# Tuning an antibody interface against colicin type 7

The target is colicin type 7 (Cja): MATVQAWAPPLFWGPWVDLMGHTGSSNVYTVSFETESETPSSFDVEIEFATETHTQNIYTQGPGNYQIMGSGAGTDRIRFKSHSIGQVIKVEF

The starting binder is an antibody Fv: VH: QVQLVESGGGVVRPGRSLRLSCAASGFTIIDYMMNWVRQAPGKGLEWVAYITDWSGSTYYRDSVKGRFTISRDDSKNTLYLQMNSLRTEDTAVYYCARHEVRDEDEDLEDVDGDVWGLGTTVTVSS VL: DIVMTQSPLSLSVTPGEPASISCRSSQSLTDPMGYNFLDWYLQKPGHSPQLLIYLGSYRASGVPDRFSGSGSGTEYTLKISRVEAEDVGVYYCMQVVKPPWTFGQGTKLEIK

Predicted starting complex, target first:
Amino acid sequence: MATVQAWAPPLFWGPWVDLMGHTGSSNVYTVSFETESETPSSFDVEIEFATETHTQNIYTQGPGNYQIMGSGAGTDRIRFKSHSIGQVIKVEF
Amino acid sequence: QVQLVESGGGVVRPGRSLRLSCAASGFTIIDYMMNWVRQAPGKGLEWVAYITDWSGSTYYRDSVKGRFTISRDDSKNTLYLQMNSLRTEDTAVYYCARHEVRDEDEDLEDVDGDVWGLGTTVTVSS
Amino acid sequence: DIVMTQSPLSLSVTPGEPASISCRSSQSLTDPMGYNFLDWYLQKPGHSPQLLIYLGSYRASGVPDRFSGSGSGTEYTLKISRVEAEDVGVYYCMQVVKPPWTFGQGTKLEIK
Repeated sequence: MATVQAWAPPLFWGPWVDLMGHTGSSNVYTVSFETESETPSSFDVEIEFATETHTQNIYTQGPGNYQIMGSGAGTDRIRFKSHSIGQVIKVEF
Repeated sequence: QVQLVESGGGVVRPGRSLRLSCAASGFTIIDYMMNWVRQAPGKGLEWVAYITDWSGSTYYRDSVKGRFTISRDDSKNTLYLQMNSLRTEDTAVYYCARHEVRDEDEDLEDVDGDVWGLGTTVTVSS
Repeated sequence: DIVMTQSPLSLSVTPGEPASISCRSSQSLTDPMGYNFLDWYLQKPGHSPQLLIYLGSYRASGVPDRFSGSGSGTEYTLKISRVEAEDVGVYYCMQVVKPPWTFGQGTKLEIK
């Protein structure tokens, strides 16, 4: 289980963060998103796949576990957009 | 041409309701964060509400929370503001506005300006 | 709520003169990446507002380069290097870091 942190700016896509350590043989994997309890939790997610030119968007209602339909081995990238106040998203994958 | 056209304003007594509409053309409304901004006669701009792209999360200024509802109908490409329990202090020109996408990785030179309608006037008086 | 304070509240300018408008916020508008979540708008007489500057210093499409924005943290400035007659109107700063989004009071620019 690997962990990274990402910044979710208000209504603005934040910087890409590499999902380092995701090297499994499965194209489907789970990510867990957590936020601090006093920070608004709603946000959008975009994932850029290492082996393809397309992205996956997740229009979330907040923290939780989400399935990612990746395309193979490699380091995918993830970024976040807060629906309100800027916040740090803790990502486990 | 990209355009926003507001309608539904009028003169009403306090406590009544109005629904404002904002018809969008030249772009798909669900792809953008949309806002209502108002301006009382002779006063400055005041943000009222927004709805986020795709996810549709809504946010309101405190003075309208519980009375106003922002929504959109994607099949009609139209933004709405339902205004209930109107007060004299709600008297204003109401603008709908499209917020541009902002992206750290996007080419910032390609960011077009925002889009505003011409406004619709709401007058609340007894 | 983040309070946005503009100064001056009005300016009277001879065409060709520079103009400078300040905007101060009650808390920082700068994010951890260094972007400043502060926009500048112009509302010309009888018109809807229009975006001039976003993220503190980036000019919106079609905005002349005589307009420039600067600042960080809680202090921001809009400058017009040479005012033209078409620049008449009310200038607003607006923070977009924390809802509710809030505007400054406005600065009315007039031609002498």

Residues are numbered sequentially along each chain. H: and L: mark the antibody's heavy and light chains, and unprefixed residues belong to the target.

The site includes a largely hydrophobic stretch from W7 to W16, a loop carrying H83, S84 and I85, and strands presenting D44, Y59, R79 and K81. All structures and outcomes here are computed predictions, untested by experiment. Each mutant is compared with the parent, the best design so far.

## 1. H:Y50->F

H:Y50, in CDR-H2, rests against L11 and hydrogen-bonds to the backbone of H83. Carrying phenylalanine, the modeled complex appears less stable than the parent. No reliable pose emerges, but the change removes only the hydroxyl, suggesting that the hydrogen bond matters.

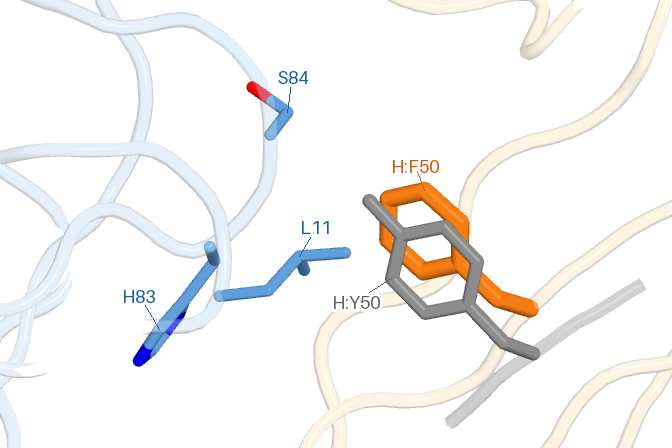
H:Y50->F is shown near L11, H83 and S84, with the old side chain gray, the new one orange and target residues blue. These views use one predicted model apiece and draw its polar contacts as dashes; the description keeps to bonds found in a majority of the models.

## 2. H:T52->W

The small H:T52 sits against H83. When tryptophan is modeled here, the complex is destabilized. Its geometry is uncertain, though an indole may simply be too large for the space.

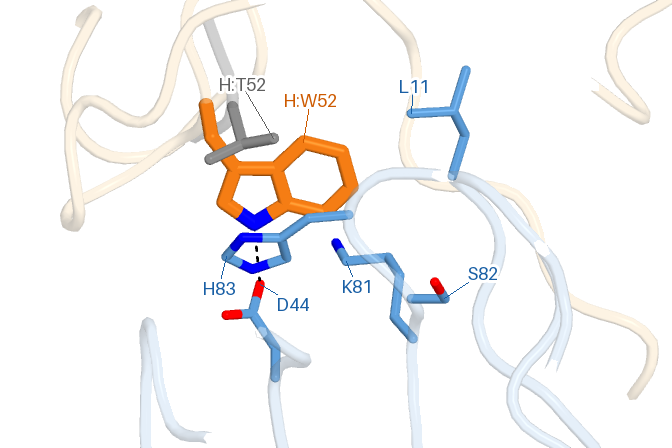
H:T52->W is shown with L11, D44, K81 and H83.

## 3. L:P99->N

L:P99, in CDR-L3, contacts S84. Relative to the parent, asparagine makes the predicted interaction weaker. The mutant cannot be placed with confidence. Proline restricts the backbone, so replacing it may loosen the loop.

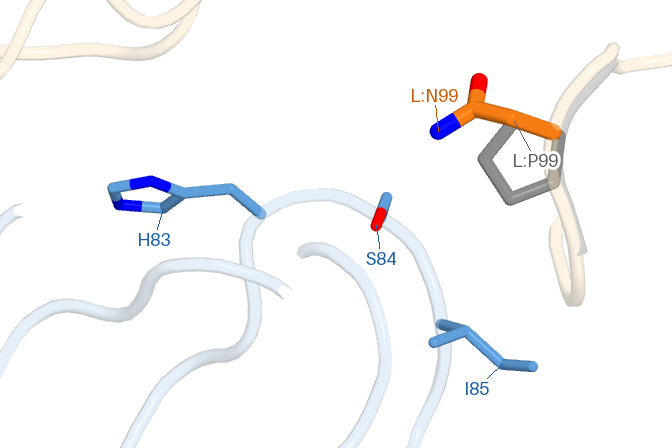
L:P99->N appears beside H83, S84 and I85.

## 4. H:W54->R + H:R102->L

H:W54 lies against Y59, and H:R102, in CDR-H3, against F12. The prediction places this pair about level with the parent, which is retained. Both new residues keep those partners, while H:L102 adds a backbone hydrogen bond with W13 and H:D105 bonds to the backbone of W16. Both positions may be tolerant, or the effects may cancel.

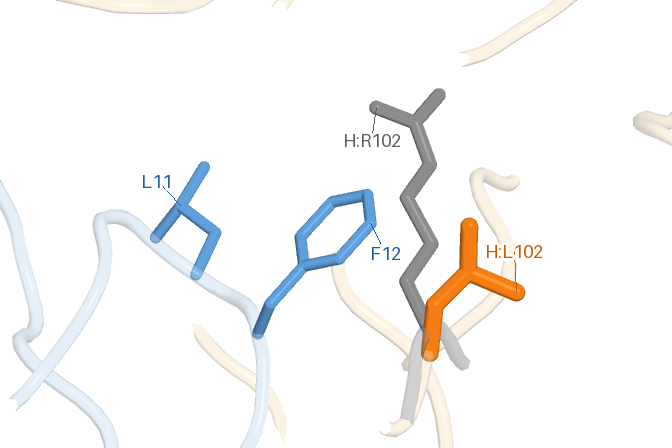
H:R102->L is shown with L11 and F12.

## 5. H:S55->Y + L:K98->Q

H:S55, in CDR-H2, touches Y59 and hydrogen-bonds to H83, while L:K98 leans on I85. Carrying both changes, the modeled complex appears more stable, and this mutant becomes the parent.

H:Y55 spreads across Y59, T60, Q61 and H83 and hydrogen-bonds to Q61. L:Q98 only grazes S84 and I85, and L:F37 loses contact with P9. The tyrosine's broader packing is a plausible explanation, but neither change is tested alone.

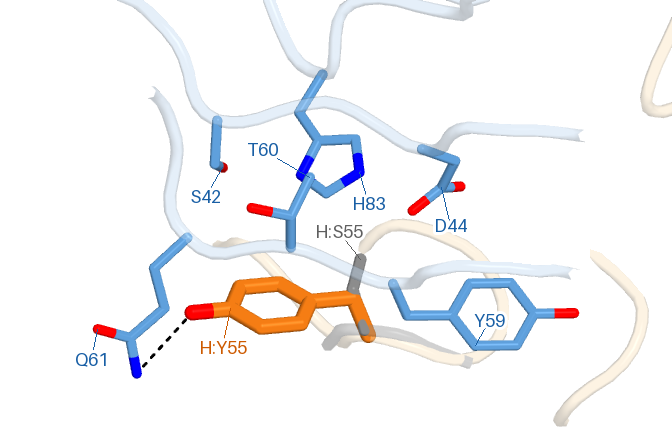
H:S55->Y is shown with Y59, T60, Q61 and H83.

## 6. H:Y59->F

H:Y59 packs against H83 and S84. When phenylalanine is modeled, the complex is essentially unaffected, and the parent stays. The ring keeps both contacts, so this hydroxyl seems dispensable, unlike that of H:Y50.

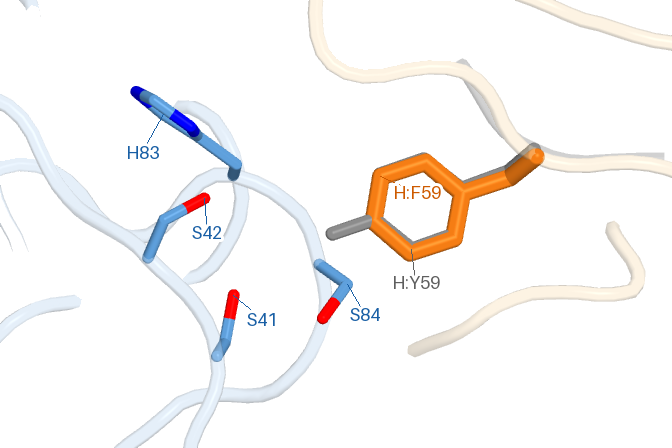
H:Y59->F appears near S42, H83 and S84.

## 7. H:W54->I + L:F37->K

H:W54 contacts Y59, and L:F37, in CDR-L1, lies against P10 and F12. Relative to the parent, the pair makes the predicted interaction much weaker. There is no dependable pose to inspect. A charge beside hydrophobic residues could be costly, as could losing the tryptophan's broad surface.

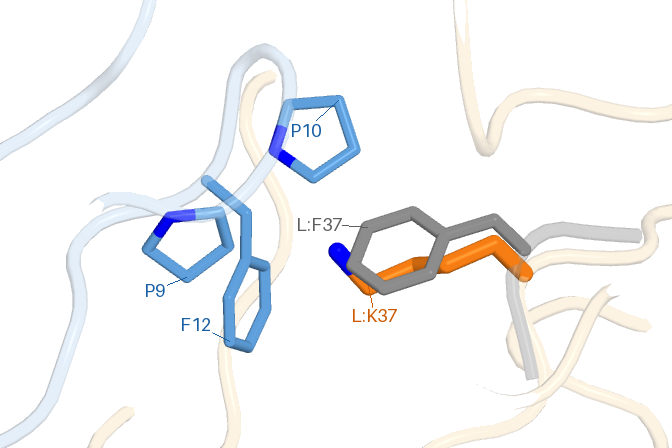
L:F37->K is laid onto the parent's pose near P9, P10 and F12.

## 8. H:R102->Y

In this parent, H:R102 touches F12 and shares a backbone hydrogen bond with W13. The prediction places the tyrosine mutant above the parent, and it is carried forward.

H:Y102 keeps both interactions and adds packing and a backbone hydrogen bond with L11. L:V96 gains contact with L11 and L:Q98 with I85, while packing lapses between H:Y50 and L11, H:E104 and P15, and L:D31 and W7. An aromatic ring probably suits this hydrophobic patch better than a flexible, charged side chain.

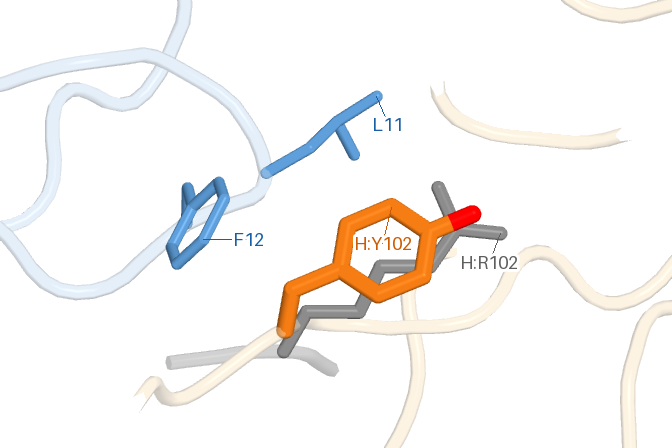
H:R102->Y is shown with L11 and F12.

## 9. H:D105->K

H:D105, in CDR-H3, hydrogen-bonds to W16 and forms a salt bridge with R79. Carrying lysine, the modeled complex appears less stable than the parent. H:K105 rests on W16 but makes neither polar interaction. L11 regains H:Y50 while losing L:V96 and its hydrogen bond with H:Y102. Reversing the charge near R79 is the likely cost.

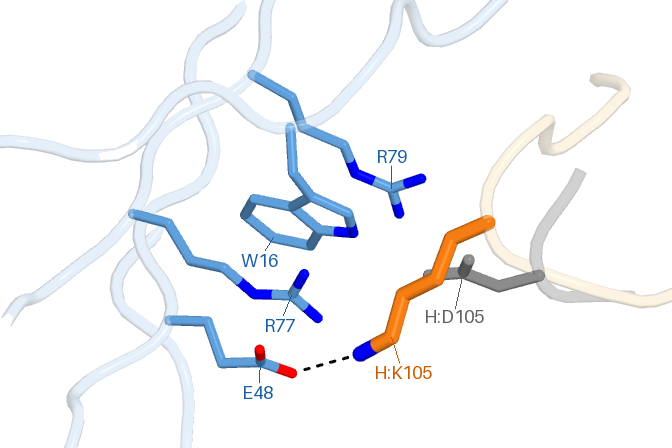
H:D105->K appears with W16, E48, R77 and R79.

## 10. H:Y55->L

H:Y55 covers Y59, T60, Q61 and H83. When leucine is modeled, the complex is strongly destabilized. Leucine still reaches all but T60, so the contacts alone hardly explain so large a drop. A long, flat ring may fit this surface more closely than a branched chain.

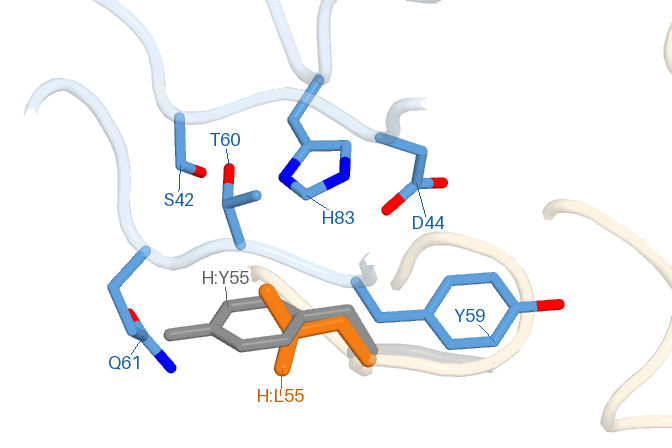
H:Y55->L is shown with Y59, T60, Q61 and H83.

## 11. H:D53->N

H:D53, in CDR-H2, forms a salt bridge with K81 but also lies near the like-charged D44. Relative to the parent, asparagine makes the predicted interaction much weaker. The pose is unresolved. Since asparagine is similar in size but neutral, attraction to K81 probably outweighs repulsion from D44.

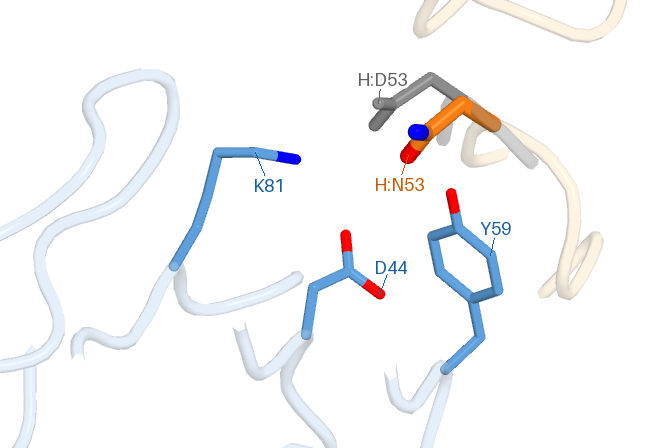
H:D53->N is laid onto the parent's pose near D44, Y59 and K81.

## 12. H:M33->I

H:M33, in CDR-H1, touches L11. The prediction puts isoleucine above the parent, making this mutant the new parent.

H:I33 still meets L11. Packing returns between H:Y50 and L11 and between L:D31 and W7, and H:E104 gains a backbone hydrogen bond with W13. L11 loses L:V96 and its hydrogen bond with H:Y102. The stiffer, branched side chain may help its neighbors settle, although the contacts give no clear cause.

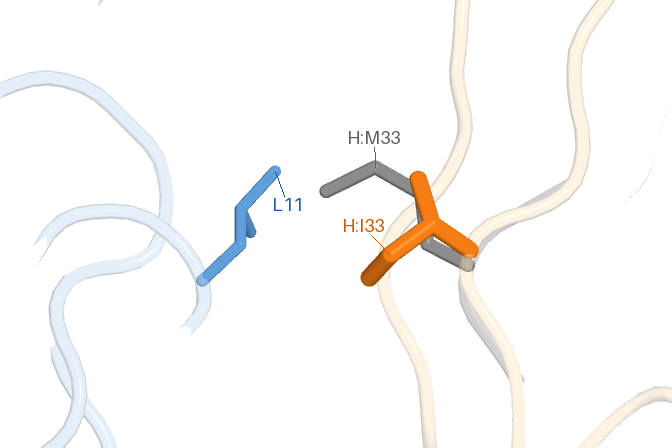
H:M33->I appears beside L11.

## 13. H:Y102->S

H:Y102 lies against F12 and pairs its backbone with that of W13. Carrying serine, the modeled complex appears far less stable than the parent. H:S102 makes no lasting contact. H:D103 leaves W13 and switches its salt bridge from R79 to K81, H:E106 picks up R79, and H:V101 loses K81. A large side chain here seems to anchor CDR-H3.

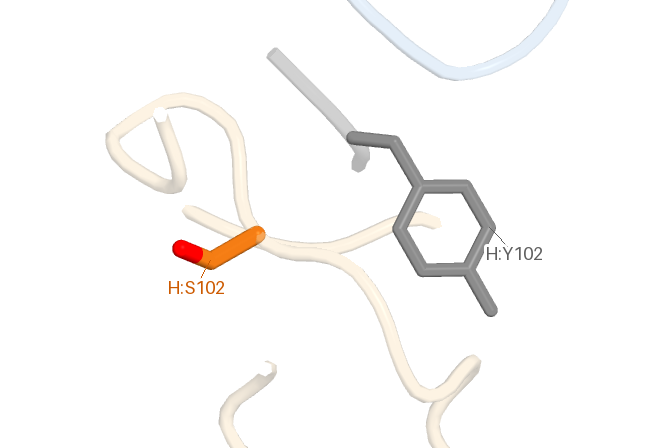
H:Y102->S is shown with the parent laid onto the mutant's pose and no target residue close enough to draw.

## 14. L:Y35->I + L:V97->Y

L:Y35 contacts F12, whereas L:V97 only brushes P10, S84, I85 and G86. When both changes are modeled, the complex is largely unaffected, so neither is kept. L:I35 maintains the F12 contact, and L:Y97 merely skims P10, S84 and I85. The added ring apparently finds little to grip.

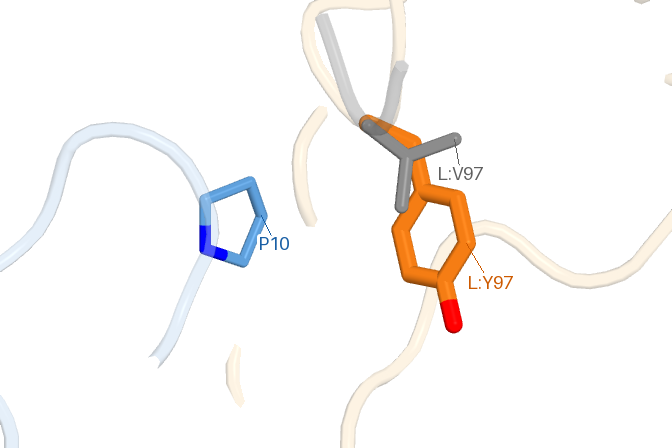
L:V97->Y is shown near P10.

## 15. L:D31->V + L:Y35->M

In CDR-L1, L:D31 both touches and hydrogen-bonds to W7, while L:Y35 meets F12. Relative to the parent, the pair makes the predicted interaction much weaker. Both packing contacts survive, but valine cannot supply the hydrogen bond. The tolerance of L:I35 in mutant 14 points toward that lost bond, although methionine may also contribute.

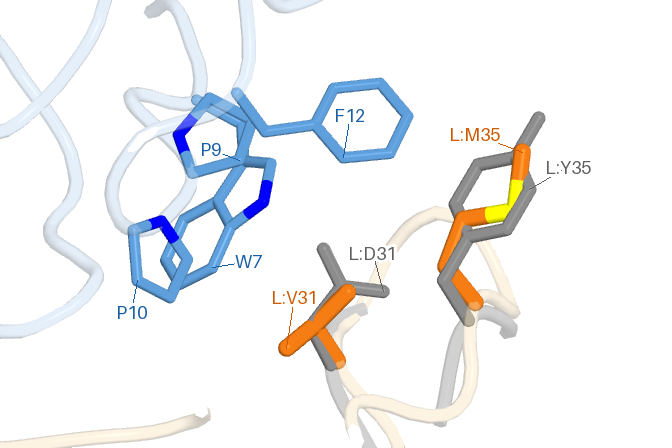
L:D31->V + L:Y35->M is shown with W7, P9, P10 and F12.

## 16. H:D53->Y

H:D53 still pairs with K81, close to D44. The prediction places tyrosine far below the parent. No trustworthy pose results. As with asparagine, losing the charge is the likely cause, perhaps compounded here by crowding.

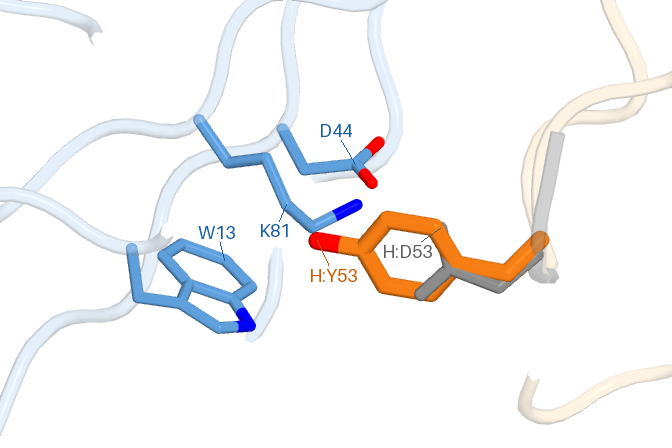
H:D53->Y is laid onto the parent's pose near W13, D44 and K81.

## 17. L:F37->I

L:F37 spans P10 and F12. Carrying isoleucine, the modeled complex appears less stable than the parent. L:I37 keeps F12 but misses P10, and L:D31 loses its packing against W7. Hydrophobicity alone seems insufficient without the ring's reach.

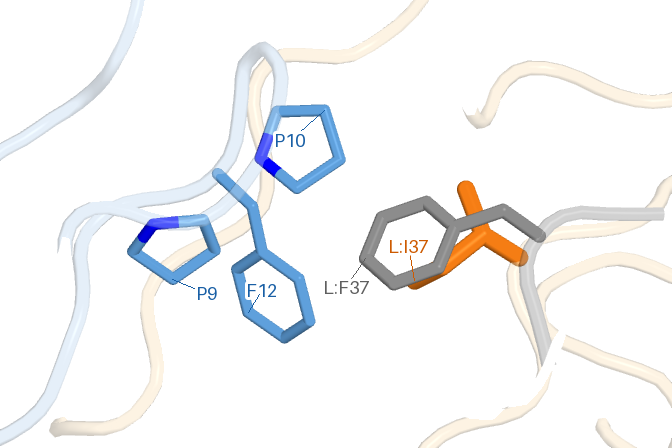
L:F37->I appears with P9, P10 and F12.

## The final design and what the target favors

The best design is mutant 12: VH: QVQLVESGGGVVRPGRSLRLSCAASGFTIIDYIMNWVRQAPGKGLEWVAYITDWYGSTYYRDSVKGRFTISRDDSKNTLYLQMNSLRTEDTAVYYCARHEVYDEDEDLEDVDGDVWGLGTTVTVSS VL: DIVMTQSPLSLSVTPGEPASISCRSSQSLTDPMGYNFLDWYLQKPGHSPQLLIYLGSYRASGVPDRFSGSGSGTEYTLKISRVEAEDVGVYYCMQVVQPPWTFGQGTKLEIK

It carries H:M33->I + H:S55->Y + H:R102->Y + L:K98->Q. Its interface is modeled with confidence, and it is predicted to bind far better than the start.

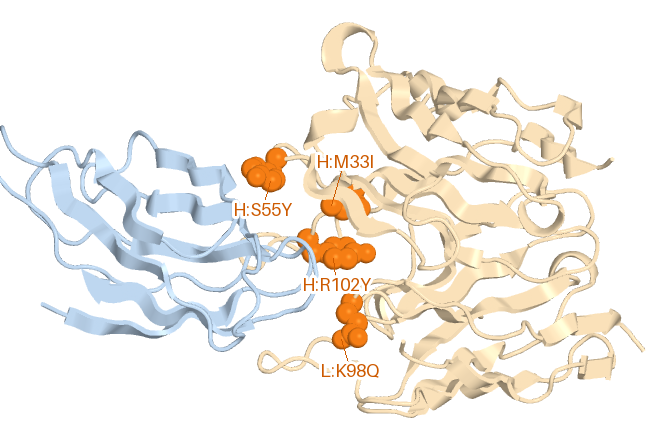
The whole final complex shows the target in pale blue and the binder in pale orange, with side chains that differ from the start as orange spheres.

The predictions favor aromatic rings at H:Y55, across Y59 to Q61 and H83; at H:Y102, against F12; and at L:F37, over P10 and F12. Beside L11, they prefer isoleucine to methionine at H:33. They also favor acidic residues facing the target's basic ones, especially H:D53 at K81 and also H:D105 near R79, although the latter retains only its W16 hydrogen bond in the final model. The hydroxyl of H:Y50 appears worth keeping, as does, less certainly, the bond from L:D31 to W7.

The models allow phenylalanine at H:59 and, judging from a paired change, some freedom at L:35 and L:97. They disfavor great bulk at H:52, trading L:P99 for asparagine, neutralizing H:D53, reversing the charge of H:D105, and replacing the key rings with smaller side chains.